# Minibinder replacements against a DUF3887 domain-containing protein

The target is a DUF3887 domain-containing protein from Bacteroidaceae.

Target sequence: MKQMMLLICCLLPIFSSCSSDESSTANFTVRYQEHSPWTIDPAIVETILEYQDQQQLINNSIPITIDHAELTDEDLRDMAMQAAGQAFQNMEKYDYNQVIRDAGLSVSEPVTLTISYQVGLIGNWGDDFISYVSFPLKINLQ

Starting binder: GRYYLLEHKRGKKVTFGVIYEEDGEYEIVEEEEIDVNDPRFEEVKQEYQELFEEAVELHDLLN

A model of the two together, with the target as the first chain:
């Protein structure tokens, strides 16, 4: 048997719902966590993060409406996992070397910048819960 | 594929996990649930951070 984590909570963040009786909201955000190497020019990291913010890739609180408050912890974890995967896919579409060049920045020698992000899903159904999923984005600067 | 580090808190319990994703399918590499008041809490949190970093580093080397 293959892995049987909840494979693909279907279409995150889409739940096709016809219910209108009772709904709950949750929010998820993608936030910068850390980067490596820490010795890289901070202006480079700040420029990339500012660009990602402008493109609504980070710091954007995205509300989701959940048809019912009966989602299990596993369901909510899987939603956070799928949100992290989508966040990564959205980020990798951009040319970050061009982003820093447009800001007048450069590296003196090739370096791999790894930025770690965290997706947080926070709800308010009964006890508060928090799911955090971290993922890296690797950027080869030249 | 890609590794993820999970920290899922509900009430006083936290689940730490390292999860591998490939082609939309997820596999739990390692997972542990622990009470936030357990004296091992910070030890377990650090162990999962290290496991995650090692998995990511190895994966990058093989690509």
């Amino acid at each position: 048997m293959k892995q049987m984590m909840l494979l693909i909570c279907c279409l995150l963040p889409i739940f096709s719902s016809c219910s209108s009786d009772e709904s709950s909201t949750a929010n998820f955000t993608v936030r910068y966590q850390e980067h490596s190497p820490w010795t890289i020019d901070p202006a480079i990291v700040e420029t990339i993060l500012e660009y990602q913010d402008q493109q609504q890739l980070i710091n954007n609180s995205i509300p989701i409406t959940i048809d019912h408050a009966e989602l299990t912890d596993e369901d909510l974890r899987d939603m956070a996992m799928q949100a992290a995967g989508q966040a990564f896919q959205n980020m990798e579409k951009y040319d970050y070397n061009q982003v820093i060049r447009d800001a007048g920045l450069s590296v003196s020698e090739p370096v791999t910048l790894t930025i770690s992000y965290q997706v947080g899903l926070i709800g308010n159904w009964g006890d508060d819960f928090i799911s955090y999923v971290s993922f890296p984005l690797k950027i080869n600067l030249q | 594929g890609r590794y993820y580090l999970l920290e899922h808190k509900r009430g006083k319990k936290v689940t730490f996990g390292v999860i591998y994703e490939e082609d939309g399918e997820y596999e739990i590499v390692e997972e542990e649930e622990i009470d936030v008041n357990d004296p091992r809490f910070e030890e377990v949190k650090q162990e999962y951070q290290e496991l995650f970093e090692e998995a990511v580093e190895l994966h990058d080397l093989l690509n």

All structures and binding effects here are a model's plausible estimates, not measurements.

## K12N

The binder's K12 lies in a loop, without steady target contact. Judged against the reference (the best design so far, initially the starting binder), the predicted effect of K12N is reduced binding. The variant has no reliable pose, a loss the contacts do not explain.

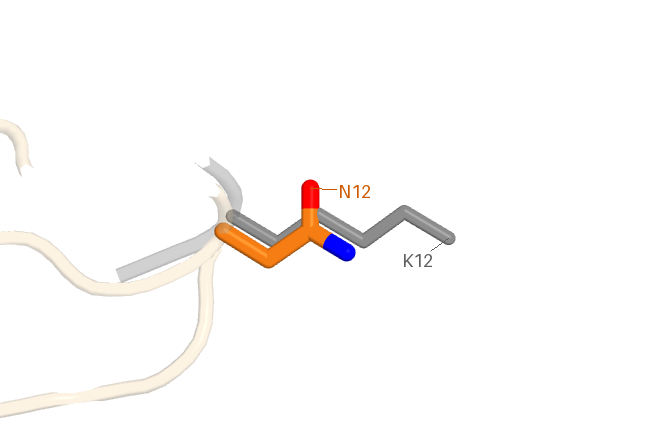
K12N overlaid on the reference pose, with the old side chain gray, the new one orange and no target residue (blue in these close-ups) near enough to draw. In every panel, a dashed line is a polar contact in that particular model; the text goes by what most predictions agree on, which may be fewer bonds.

## K9F

K9, in the binder's first strand, makes a backbone hydrogen bond with target I130. In silico, the K9F variant's affinity declines relative to the reference. Its placement is uncertain. Phenylalanine offers the same backbone groups, so its rigid, uncharged ring may be the difficulty.

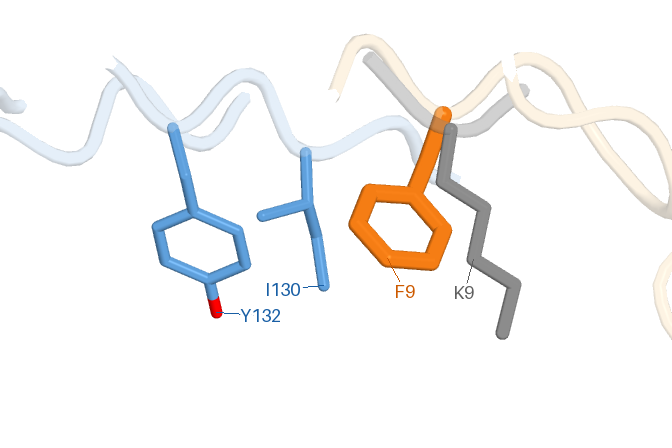
K9F overlaid on the reference pose, near target I130 and Y132.

## H8F/I19L/D60E

Binder H8 packs against target D73 and R77 and hydrogen-bonds to S131. I19, in the second strand, touches target M81, and helical D60 grazes target K138. The H8F/I19L/D60E variant is predicted to perform worse than the reference. No dependable pose emerges. Phenylalanine cannot reproduce histidine's hydrogen bond, but any of the three replacements could be responsible.

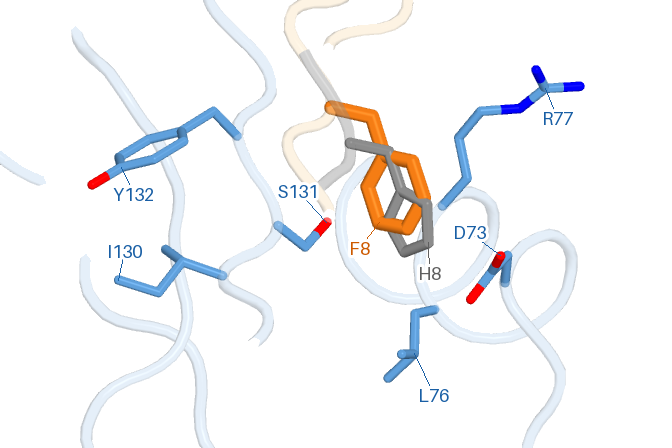
H8F beside target D73, R77 and S131.

## F52N

F52, on the binder's helix, rests against target P136. The computed call for F52N is weaker binding. The complex is no longer well defined, perhaps because a small polar amide cannot replace an aromatic ring's nonpolar packing against proline.

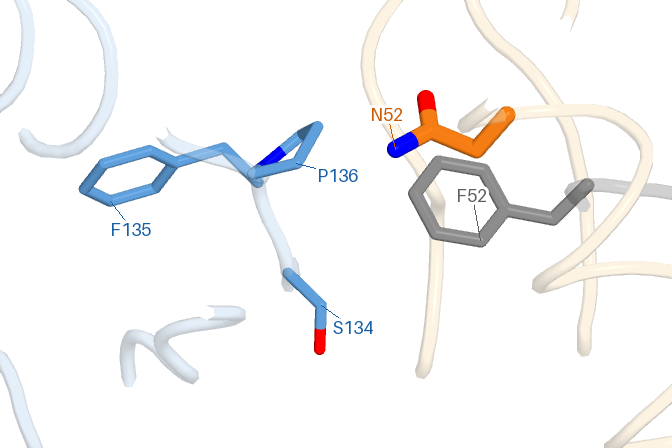
F52N beside target S134, F135 and P136.

## L5S/E27L/E31Y

Binder L5 pairs its backbone with target S134. In the third strand, E27 has no stable target contact, while E31 forms a salt bridge with target R77. Given L5S/E27L/E31Y, the binder is expected to bind less well than the reference. Its pose is unresolved. Losing leucine's bulk or the salt bridge could matter, but the effects cannot be separated.

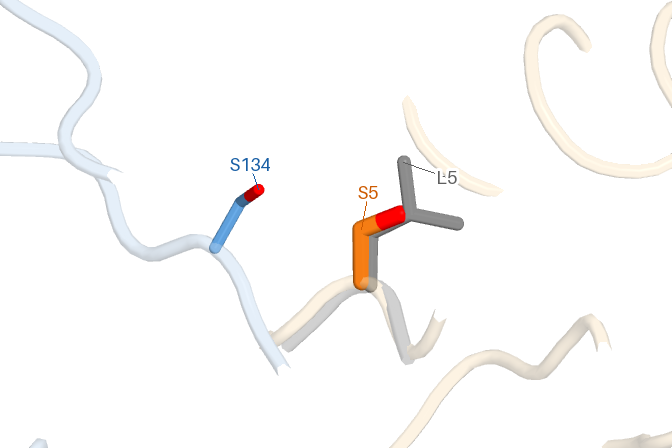
L5S beside target S134.

## H59E

The binder's helical H59 makes no lasting target contact. The predicted effect of H59E on binding is an improvement, and this variant becomes the reference. E59 also lacks a steady partner here, so direct contacts do not account for the gain. Glutamate's preference for helices may contribute.

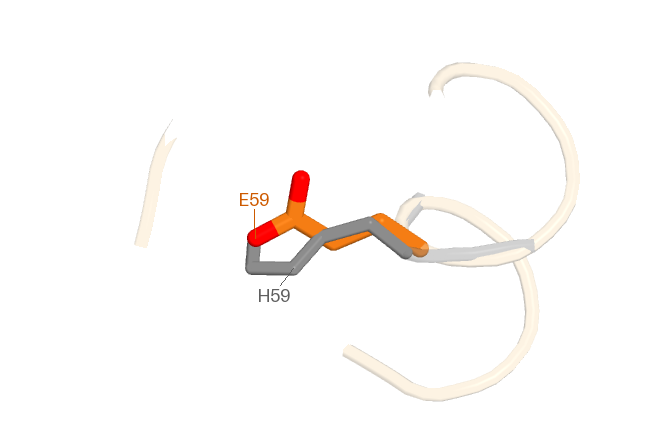
H59E, with no target residue close enough to draw.

## D60N

In the new reference, binder D60 packs against target K138 and forms a salt bridge with it. In silico, the D60N variant's affinity improves, so it becomes the reference, retaining H59E. N60 keeps the packing and hydrogen-bonds to K138, while a backbone bond between binder G11 and target D128 disappears. A neutral amide may suffice here while easing repulsion from the neighboring E59.

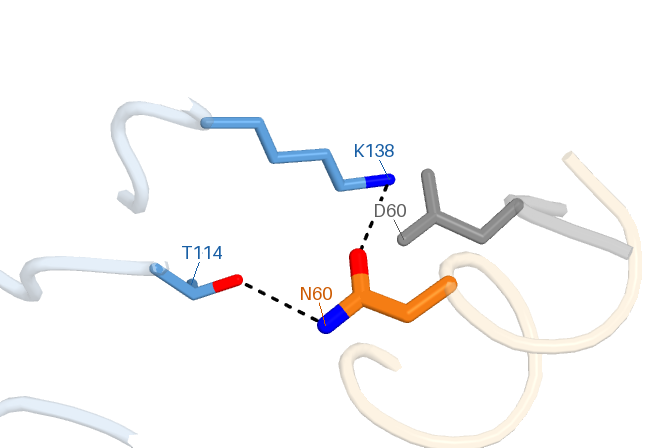
D60N beside target T114 and K138.

## H8V

Binder H8 hydrogen-bonds to target S131 in the reference. The H8V variant is predicted to perform far worse. It cannot be placed with confidence. Valine, like the earlier phenylalanine, has no side-chain hydrogen-bonding group, and this single replacement suggests that histidine's polar ring matters.

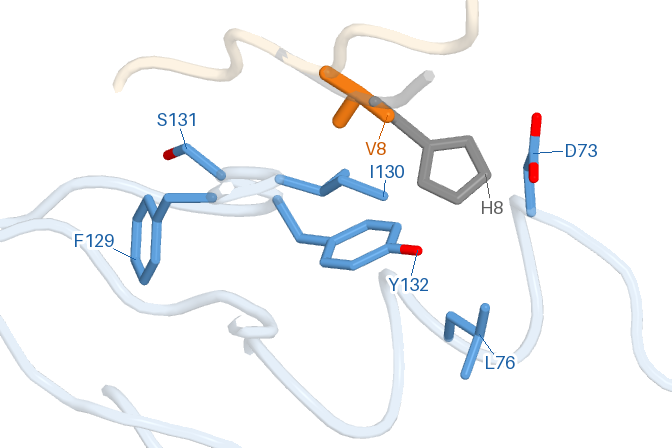
H8V near target D73, I130 and S131.

## L5M

Binder L5 meets target S134 through a backbone hydrogen bond. The computed call for L5M is much weaker binding. No convincing pose remains, although methionine is hydrophobic and could make the same bond. Leucine's particular shape may help hold the strand in place.

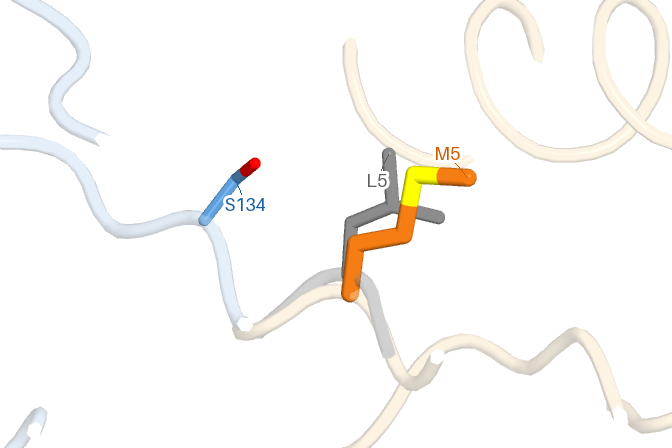
L5M overlaid on the reference pose, beside target S134.

## L6I/I28E/V56M

Binder L6 lies against target R77, and helical V56 against target P136. I28, in the third strand, has no regular target contact. With L6I/I28E/V56M, the binder is expected to bind far less well than the reference. The docking is uncertain. Reshaped contacts or a new charge in the binder's sheet might be responsible, but no replacement is isolated.

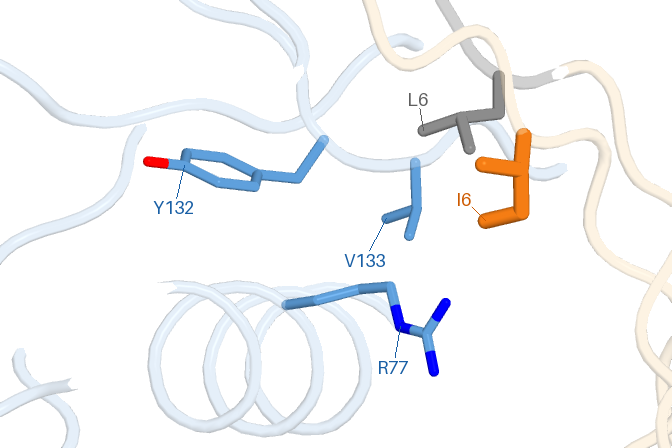
L6I near target R77, Y132 and V133.

## R2Y

R2, early in the binder's first strand, leans on target F88. The predicted effect of R2Y is a large reduction in binding relative to the reference. The model finds no trustworthy pose. A broad, rigid ring may fit poorly where arginine's flexible chain can adapt.

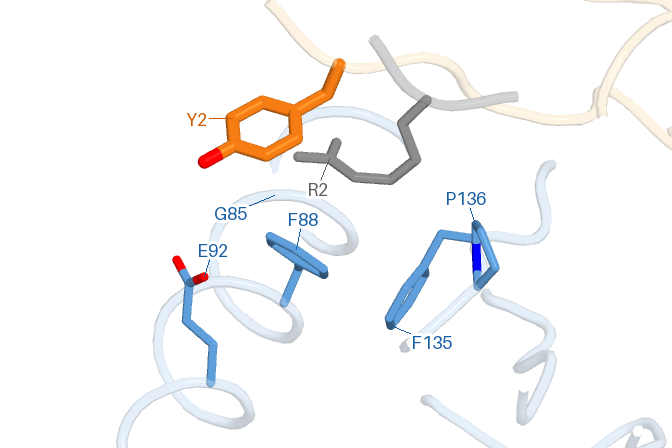
R2Y near target F88, F135 and P136.

## Y3E/R10K/G17A

Binder Y3 only brushes target S134, F135 and P136. R10 packs against target D73 and F129, forms a salt bridge with D73 and hydrogen-bonds to the W125 backbone. G17, in the second strand, has no persistent target contact. In silico, the Y3E/R10K/G17A variant's affinity improves greatly, and all three replacements join the reference.

E3 brushes the same target residues plus K138, K10 trades arginine's contacts for a salt bridge with target E74, and A17 stays clear. Binder H8 and K9 gain hydrogen bonds to the backbones of target I130 and D127, respectively, and K9 also packs against F129. The salt bridge from binder E31 to target R77 is lost. The first strand may seat better, though no single replacement can take the credit.

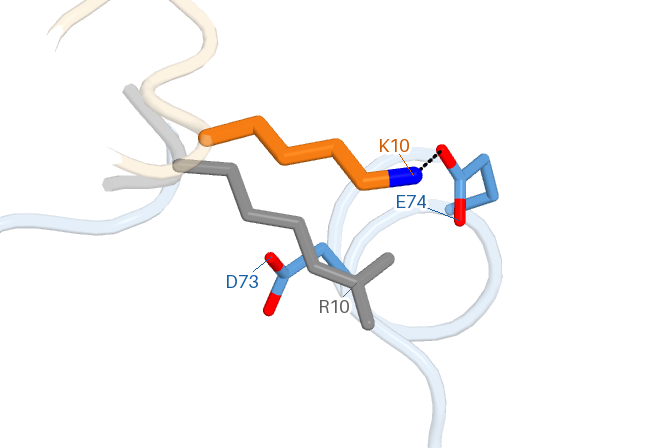
R10K beside target D73 and E74, with the old binder overlaid on the new pose.

## R2L

Binder R2 still contacts target F88. The R2L variant is predicted to perform on par with the reference, which is kept. L2 touches target F88 and P136, and binder E3 gains a salt bridge with target K138, without net benefit. Aliphatic packing seems sufficient here, whereas tyrosine fares badly in the earlier background.

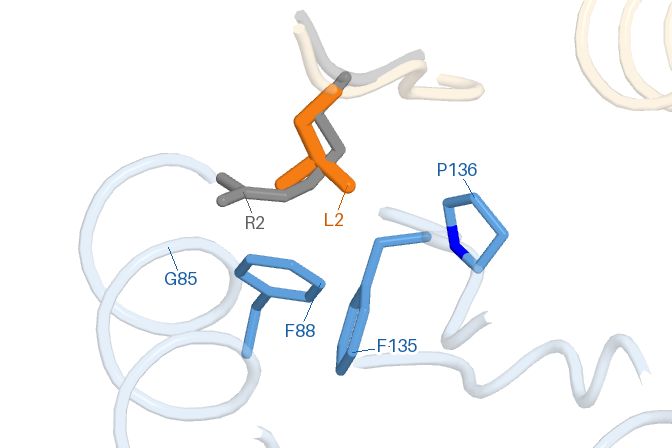
R2L beside target F88, F135 and P136.

## Q49Y

Q49, on the binder's helix, hydrogen-bonds to target E34. The computed call for Q49Y is no appreciable difference, so Q49 stays. Y49 bonds to target Q118 instead, and exchanging one polar partner for another plausibly balances out.

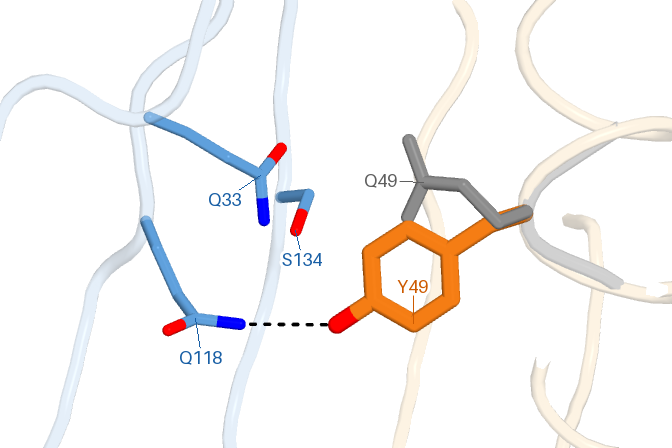
Q49Y near target Q33, Q118 and S134, with the old binder overlaid on the new pose.

## L5I/L6F/H8W

Binder L5 pairs with the backbone of target S134, and L6 touches target R77. H8 packs against target D73 and R77 and hydrogen-bonds to S131 and the I130 backbone. Given L5I/L6F/H8W, the binder is expected to bind much more weakly than the reference. No clear pose survives. Larger rings may crowd the target helix, although L5I could also contribute.

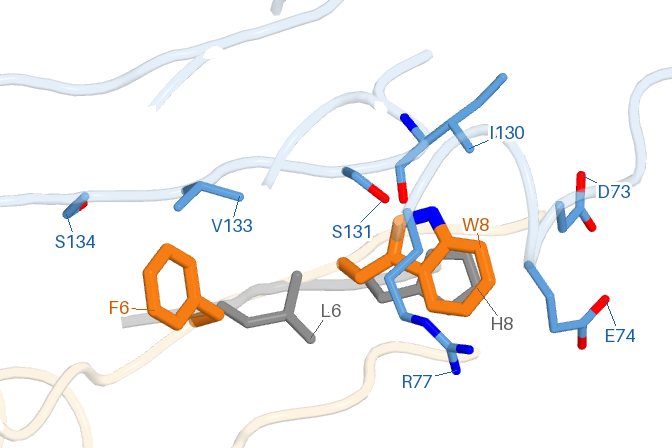
H8W and L6F overlaid on the reference pose, near target D73, R77 and S131.

## L5D

Binder L5 retains its backbone bond with target S134. The predicted effect of L5D, judged against the reference, is a large loss of binding. The variant lacks a credible pose. Aspartate favors strands poorly, but methionine's similar result suggests a need for leucine's shape as well as its hydrophobicity.

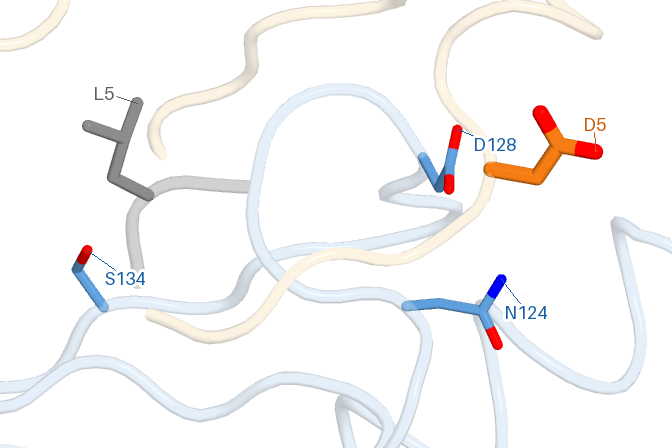
L5D overlaid on the reference pose, near target N124, D128 and S134.

## Y4D

Binder Y4 nestles against target M81, A84, V133 and F135. In silico, the Y4D variant's affinity falls far below that of the reference. Its position on the target is undetermined. Aspartate probably leaves this hydrophobic patch unfilled and brings a charge that is costly to bury.

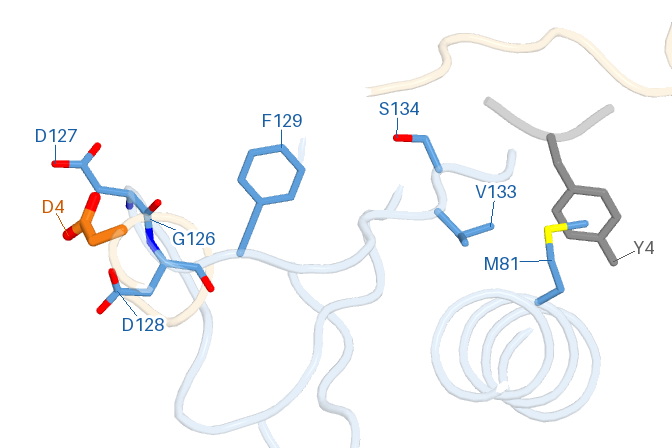
Y4D overlaid on the reference pose, near target M81, V133 and S134.

## K9F in the Y3E/R10K/G17A/H59E/D60N background

Binder K9 now packs against target F129 and I130 and hydrogen-bonds to the D127 backbone, besides pairing with the I130 backbone. The K9F variant is predicted to perform far worse than the reference. Again, no reliable pose forms. Both results suggest that this site suits a flexible chain with a charged tip better than a ring.

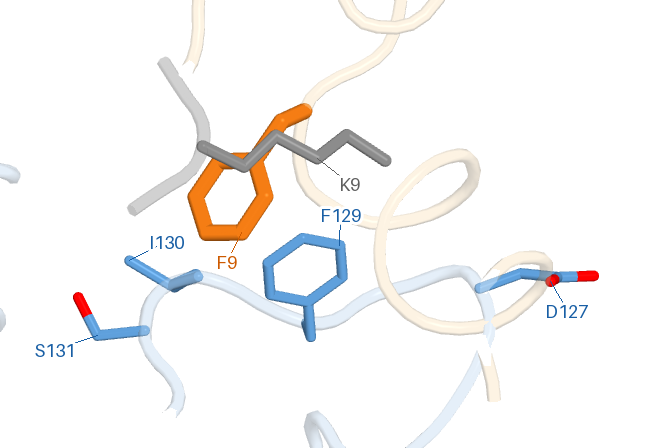
K9F overlaid on the reference pose, near target D127, F129 and I130.

## The resulting design and what the target favors

The best design carries Y3E/R10K/G17A/H59E/D60N. It has a confidently modelled interface and is predicted to bind far better than the starting binder.

Final sequence: GREYLLEHKKGKKVTFAVIYEEDGEYEIVEEEEIDVNDPRFEEVKQEYQELFEEAVELENLLN

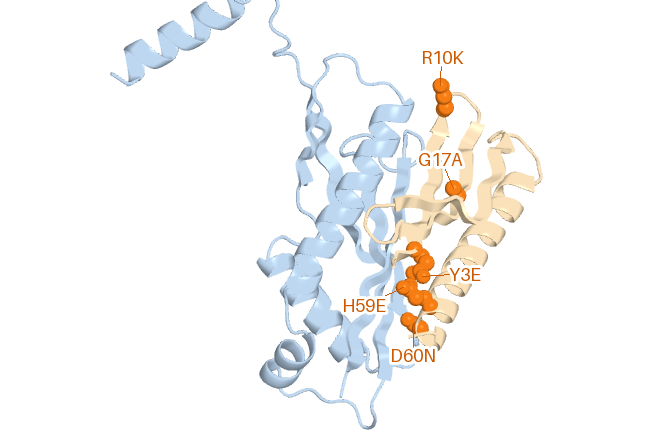
The final complex, with the target pale blue, the binder pale orange and side chains that differ from the start as orange spheres.

The predictions favor a first strand whose L5, E7 and K9 pair with the backbones of target S134, Y132 and I130. Along it, they favor aromatic Y4 in the hydrophobic patch around target M81, leucine at position 5, hydrogen-bonding H8 at target S131 and flexible K9 near target D127. Binder L6 packs against target R77 and K10 pairs with target E74, though neither is tested alone.

On the binder's helix, the predictions favor nonpolar packing by F52 against target P136, with E59 and N60 near target K138. In the final model, E59 forms a salt bridge with that lysine and N60 a hydrogen bond. Position 2 tolerates arginine or leucine, and position 49 glutamine or tyrosine.

The predictions argue against rings at binder positions 2 and 9, aspartate at 4 or 5, methionine at 5, valine at 8, and asparagine at 12 or 52. Even a side chain without steady target contact may matter.